# Replacements in a nanobody modelled against a DUF2147 protein

The target is a DUF2147 domain-containing protein from Rhodospirillales, possibly a single domain of it: MRILLLLALLAFPAAAQQRGLAIYDGSWVGMRTLQCRVGGRLQRERVTMTIRNGEVTVPGLLGDPELIGTVDARGEVRLPQFNTFGRGEGTIRGDHFEGEHMNRSRNCLMNYDLRREPAPARR

The starting binder is a 117-residue nanobody: QVQLQESGGGLVQAGGSLRLSCAASGSIFSIRRMGWYRQAPGKQRELVAVIGYSFELYADSVKGRFTISRDNAKNTVYLQMDSLRPEDTAVYYCNAVVREPSWHSYWGQGTQVTVSS

The predicted pose of the binder on its target:
């Protein structure tokens, strides 16, 4: 009986913490700028980053799978698999997201400049 | 706008050293990173080294031989090239990436490095 109570207690804090992160929910739209090893020319593409209850989703490069990451209460966004610099991350301030990271599979430095779109008008 | 002035290229024997400099002027507080690319005849331009606010990145072919550094007081980036090889022969280009308010890049005109055997 004591082991089952400990497991239940461990589950509550994690679930409650995830529900508290809805404050960043929305569609974050703007530009992703790439500078890849070959050529070094800047390439720009419009992307949508979606945040729902602390889970962050952003399109992969060139048809790669979507990247799924997190945002914490301070607005620090983390994306998986990015890391020559220890920073596959960015920061939200107000309705603006700015991030920088290395995409290791494509050898591209990437910069994000995104803004949260207003919620759709209600009828 | 950013202007880039490269210097330090030339002819050197294999095993020798050169130091390239790239001085930045203009909207220098907009610069987010600087680096060096090179282009050998008949090849695509390729990354050599990049220096950002808190990182340095090197092409595998130059690791251990080349060192990128920055002097913030002079707004100048250096490429120290040691143990030079004939395959390092190329035109070396300075690159700066800025945010104003969009992301842009600027390129120097290039400096020739020739390594003779």
């Amino acid at each position: 009986m004591r082991i089952l109570l400990l497991l239940a207690l461990l589950a509550f804090p994690a679930a409650a913490q995830q529900r508290g992160l809805a404050i960043y929910d929305g569609s974050w739209v703007g530009m992703r700028t790439l500078q890849c090893r070959v050529g070094g020319r800047l390439q720009r593409e419009r992307v949508t980053m979606t945040i729902r209850n602390g889970e962050v989703t952003v399109p992969g490069l060139l048809g790669d799978p979507e990247l799924i990451g997190t945002v914490d209460a301070r607005g620090e966004v983390r994306l998986p698999q990015f890391n020559t610099f220890g920073r596959g991350e960015g920061t939200i301030r107000g309705d603006h997201f700015e991030g920088e990271h290395m995409n290791r599979s494509r050898n591209c430095l990437m910069n994000y400049d995104l803004r949260r779109e207003p919620a759709p008008a209600r009828r | 706008q950013v202007q880039l002035q490269e210097s330090g290229g030339g002819l050197v024997q294999a095993g020798g050293s050169l130091r390239l400099s790239c001085a930045a002027s203009g909207s220098i507080f907009s610069i987010r990173r600087m680096g060096w690319y090179r282009q050998a005849p008949g090849k695509q331009r390729e990354l050599v080294a990049v220096i950002g606010y808190s990182f340095e990145l090197y092409a595998d072919s130059v690791k251990g031989r080349f060192t990128i550094s920055r002097d913030n007081a002079k707004n100048t980036v250096y490429l120290q090239m040691d143990s030079l090889r004939p395959e390092d022969t190329a035109v070396y280009y300075c690159n700066a990436v800025v945010r104003e308010p969009s992301w842009h890049s600027y390129w120097g005109q290039g400096t020739q490095v020739t390594v003779s055997s």

The site spans strands of the target that carry acidic E98, E100 and D113, polar Q35 and N111, and hydrophobic M102 and L109, together with a loop running from R37 to L42. The binder's CDRs cover the strands while its framework meets the loop. Residues are numbered sequentially along each chain, not by an antibody scheme.

All structures and binding outcomes here are computed predictions, not measurements. Each mutant is made from, and compared with, the baseline, meaning the best design up to that point.

## R99E

Binder R99, in CDR3, forms a salt bridge with target D113. Carrying R99E, the binder is predicted to bind far worse than the baseline. No reliable pose emerges, probably because the replacement turns attraction to an acidic patch into repulsion.

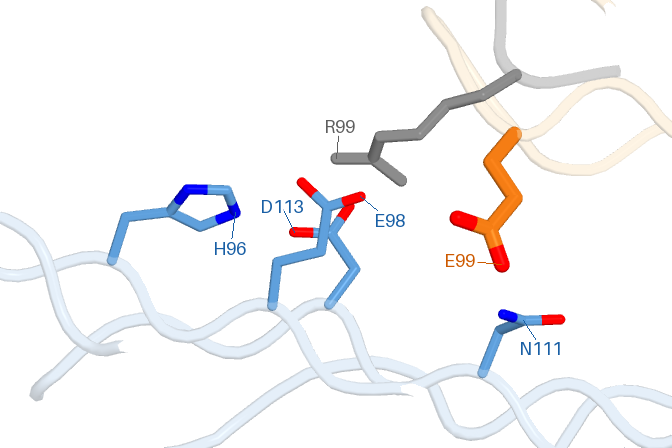
R99E, overlaid on the earlier pose, with the old side chain gray, the new one orange and target H96, E98, N111 and D113 blue. These views use one predicted model apiece and draw its polar contacts as dashes; a bond that most other predictions lack is treated as absent in the text.

## R32N

In CDR1, R32 pairs with target E98. Relative to the baseline, R32N is expected to bind far worse. The model cannot place this mutant with confidence; a short, neutral asparagine presumably cannot stand in for the salt bridge.

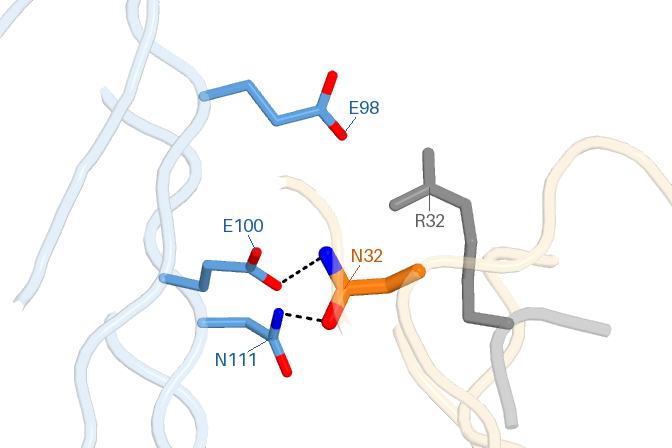
R32N near target E98, E100 and N111.

## F55S/N95D

F55 in CDR2 rests against target F85, and N95 in CDR3 hydrogen-bonds to target Q35. Together, the replacements push predicted binding sharply downward, leaving no dependable pose. Either the loss of a hydrophobic ring or the added negative charge could be responsible.

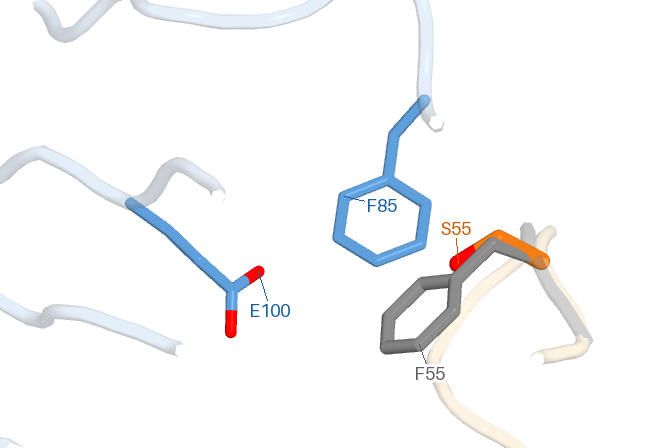
F55S, overlaid on the earlier pose, with target F85 and E100.

## R33N/W103E

R33 in CDR1 hydrogen-bonds to target Q35 and N111, pairs with E100 and contacts L109. W103 in CDR3 lies against target T33 and N111 and makes a backbone hydrogen bond to R44. Upon R33N/W103E, the complex is predicted to form about as readily, and the baseline stays.

N33 keeps the bonds to Q35 and N111, while E103 bonds to T33 but sits near the like charge of D113. The pose shifts, with binder L47 gaining contact with target Q35 and C36 as Q44 and R45 let go of the target loop. Gains and losses may cancel.

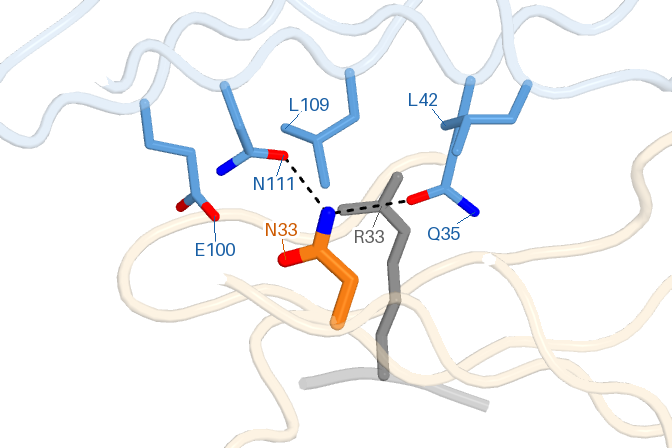
R33N with target Q35, E100, L109 and N111.

## W103L/S105Q

These replacements alter W103, on target T33 and N111, and nearby S105, on target L42. Carrying both, the binder is expected to bind far worse. L103 preserves the tryptophan's contacts, and Q105 adds hydrogen bonds to target Q35 and G40. However, the pose moves, and binder R33 loses its salt bridge to E100. The contacts alone do not explain so large a drop.

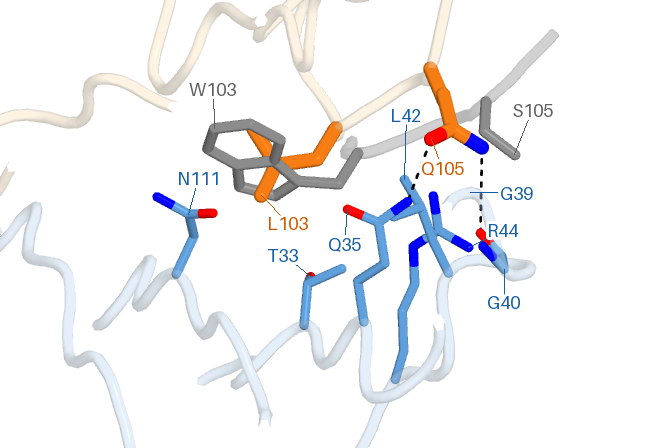
W103L/S105Q with target T33, Q35, G40, L42 and N111.

## R99N/H104V

R99 pairs with target D113, whereas H104 only grazes target L42 and R44. Relative to the baseline, R99N/H104V is predicted to bind far worse, with no settled pose. The lost charge is a plausible cause, although the valine may contribute.

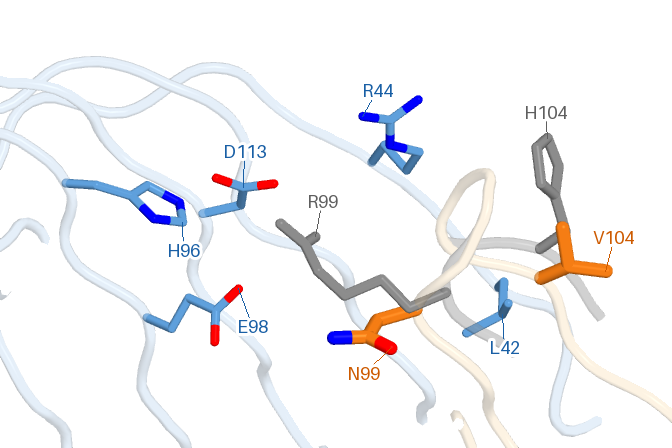
R99N/H104V with target L42, R44, E98 and D113.

## H104G/S105G

Both CDR3 residues lie by target L42, with S105 making the firmer contact. The double replacement drives computed binding far downward, and no convincing complex is found. Adjacent glycines remove side-chain packing and may leave the loop too flexible.

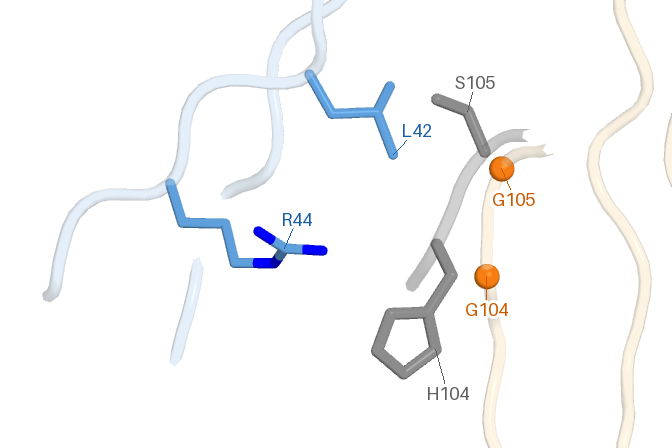
H104G/S105G, overlaid on the earlier pose, with target L42 and R44.

## S54R/F55L

In CDR2, S54 has no persistent partner and F55 contacts target F85. Upon S54R/F55L, the modelled complex forms more readily, and this mutant becomes the baseline.

R54 forms a salt bridge with target E89, and L55 settles against E100, M102 and L109. Binder Y53 and R54 gain backbone hydrogen bonds to E100, although R33 loses its salt bridge there. A new charge pair and a closer fit of CDR2 probably help, but the credit cannot be divided between the replacements.

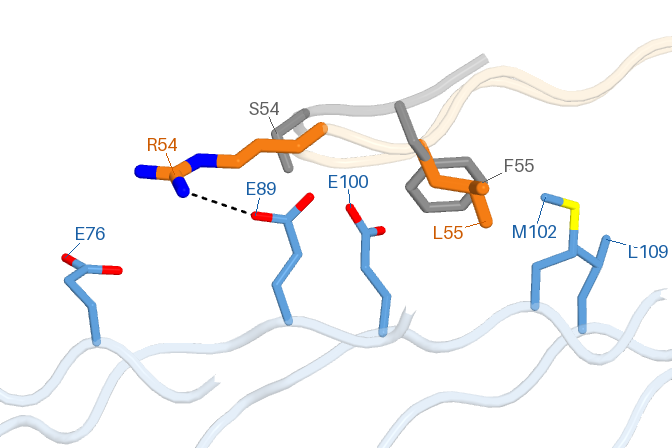
S54R/F55L, with the old binder overlaid on the new pose, beside target E89, E100, M102 and L109.

## S102W

S102 in CDR3 makes no lasting contact with the target. Carrying S102W, the binder is predicted to bind better, and the replacement joins the baseline. The tryptophan merely brushes target R44, so direct contacts do not account for the gain; it may influence the shape of the loop.

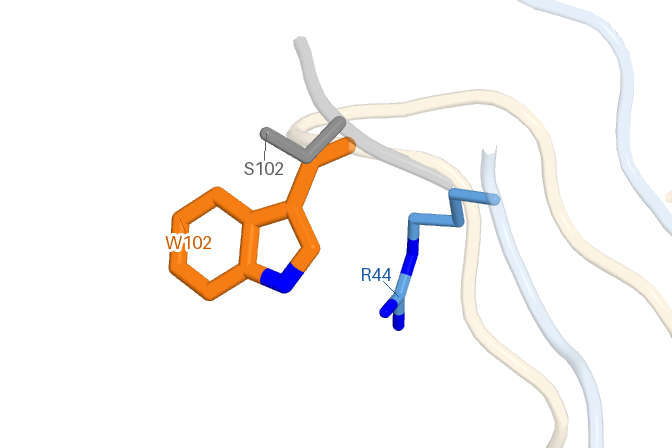
S102W beside target R44.

## V50I/R99N

V50 in CDR2 contacts target L109. R99 now pairs with both target E98 and D113 and hydrogen-bonds to H96, close to positive R115. Relative to the baseline, V50I/R99N is predicted to bind worse.

I50 retains L109, but N99 keeps only a hydrogen bond to D113, and binder W103 loses its own bond to that residue. The missing salt bridges are the likelier cause, consistent with the earlier mutants at position 99.

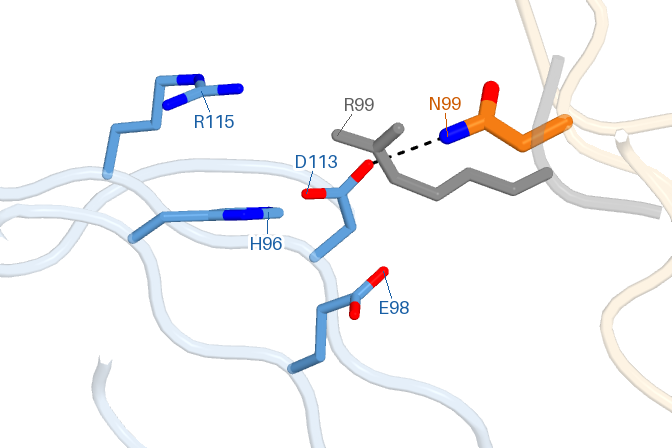
R99N with target H96, E98, D113 and R115.

## R32V

R32 lies along target E98 and forms a salt bridge with it. R32V pushes predicted binding downward. Valine finds no steady partner, and binder residues 53 to 55 lose their backbone bonds to target E100. As neither asparagine nor valine substitutes well, the arginine's reach and charge seem important, perhaps also for seating CDR2.

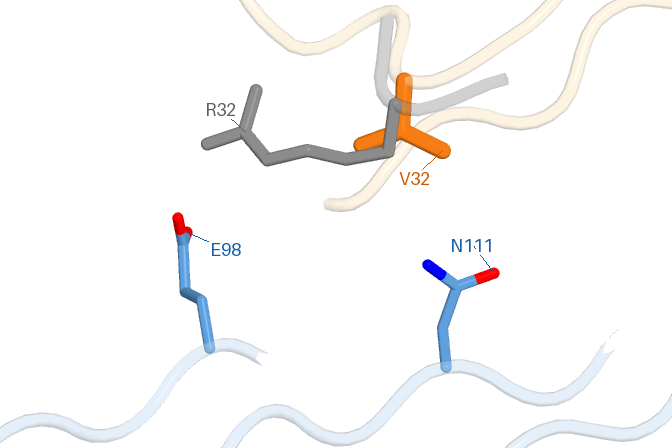
R32V with target E98 and N111.

## Y58F

Y58 in CDR2 has no regular target contact. Upon Y58F, the complex is expected to form about as readily, and the baseline is retained. Phenylalanine likewise has no partner, suggesting that the hydroxyl matters little here.

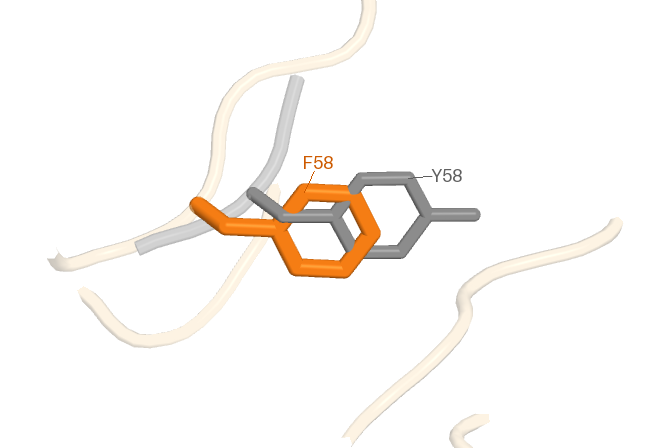
Y58F, with no target residue close enough to draw.

## R33Q/L55V

R33 bonds to target Q35 and N111 and touches L109, while L55 meets target E100 through packing and a backbone bond. Carrying R33Q/L55V, the binder is predicted to bind worse. Both new residues preserve these contacts, and V55 also touches L109. Binder W103 loses its bond to target D113, but the contacts offer no clear explanation.

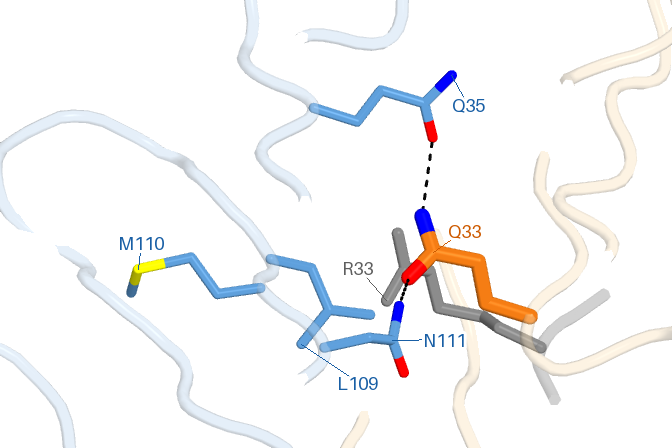
R33Q with target Q35, L109 and N111.

## R33N

Here R33, with its contacts to target Q35, N111 and L109, is replaced alone. Relative to the baseline, R33N is expected to bind about the same, and it is not carried forward. Asparagine gives up L109 but keeps the hydrogen bonds, suggesting that polar bonding matters more than charge at this position.

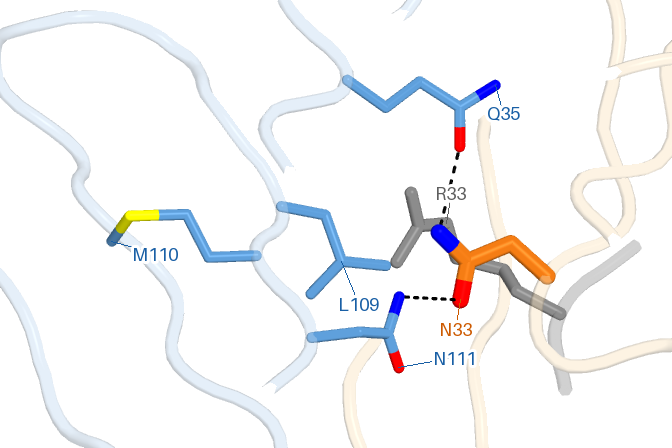
R33N with target Q35, L109, M110 and N111.

## W103H/H104W

W103 now nestles among target M31, T33, R44, N111 and D113, bonding to R44 and D113, while H104 scarcely reaches L42 and R44. Swapping the two sends computed binding steeply downward, with no trustworthy pose. Histidine may fill the tryptophan's place poorly, or position 104 may not accommodate the larger ring.

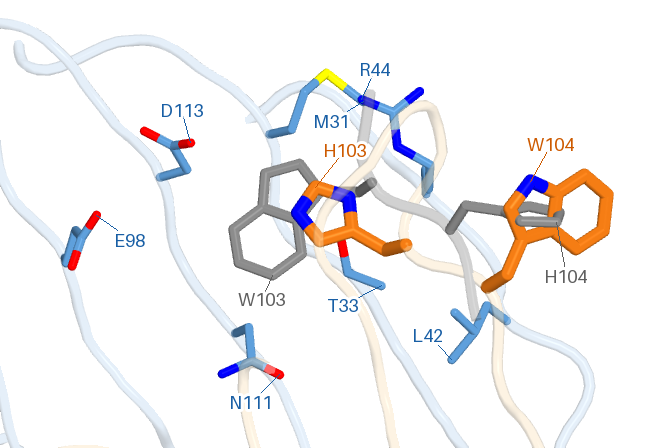
W103H/H104W with target M31, T33, L42, R44, N111 and D113.

## R54P

R54 pairs with target E89 and makes a backbone bond to E100. Upon R54P, the complex is predicted to form far less readily, and its pose is uncertain. Proline lacks both the charge and a backbone NH, and may also distort CDR2.

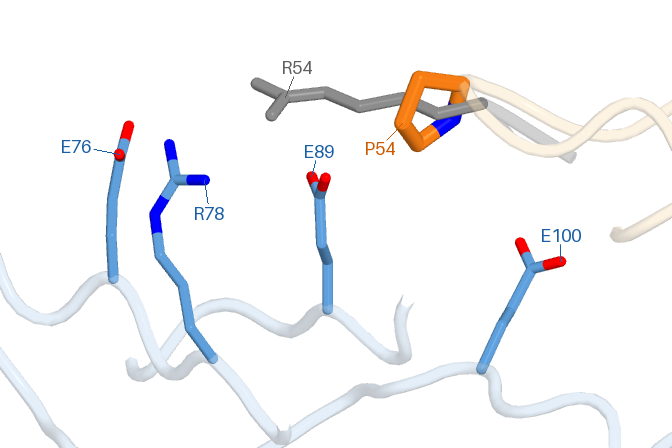
R54P with target E76, R78, E89 and E100.

## R33L/L55E

R33 bonds to target Q35 and N111, and L55 lies against target E100. Carrying R33L/L55E, the binder is expected to bind far worse and takes no well-defined pose. Leucine cannot make those side-chain hydrogen bonds, and E55 would face another glutamate; either could explain the loss.

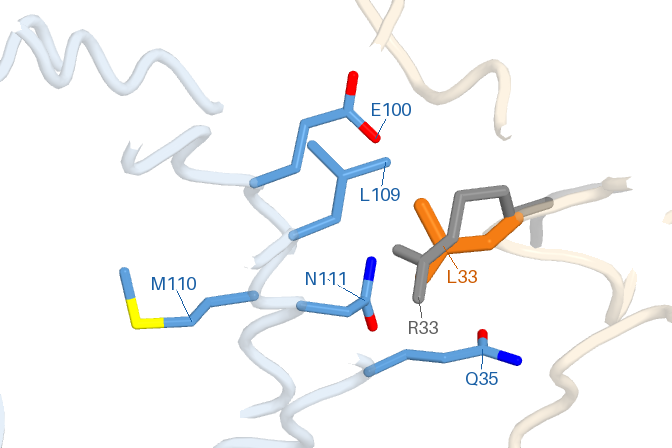
R33L with target Q35, E100, L109 and N111.

## What the target asks of a binder

The best design carries S54R/F55L/S102W and is predicted to bind far better than the start, with a confidently modelled interface: QVQLQESGGGLVQAGGSLRLSCAASGSIFSIRRMGWYRQAPGKQRELVAVIGYRLELYADSVKGRFTISRDNAKNTVYLQMDSLRPEDTAVYYCNAVVREPWWHSYWGQGTQVTVSS

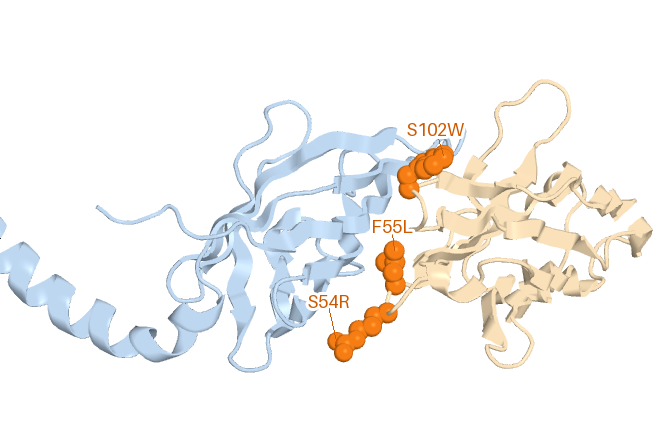
The final complex, with the target pale blue, the binder pale orange and the replaced side chains as orange spheres.

The predictions favor arginines at binder positions 32, 54 and 99, facing target E98, E89 and D113. Position 33 appears to need hydrogen bonds to Q35 and N111, which arginine or asparagine can supply. Leucine suits position 55, beside target E100, at least in combination with R54. Tryptophan is favored at 102 for unclear reasons. At 103 it packs broadly, although glutamate is tolerated alongside R33N in a shifted pose. Binder Y37, Q44, R45, L47 and W107 hold the target loop, but their side-chain preferences are untested.

The predictions argue against removing the paired arginines, placing acidic residues at 99 or probably 55, and introducing proline at 54. Replacements at 104 and 105 also warrant caution, since every such mutant is predicted to bind far worse, though none changes either position alone.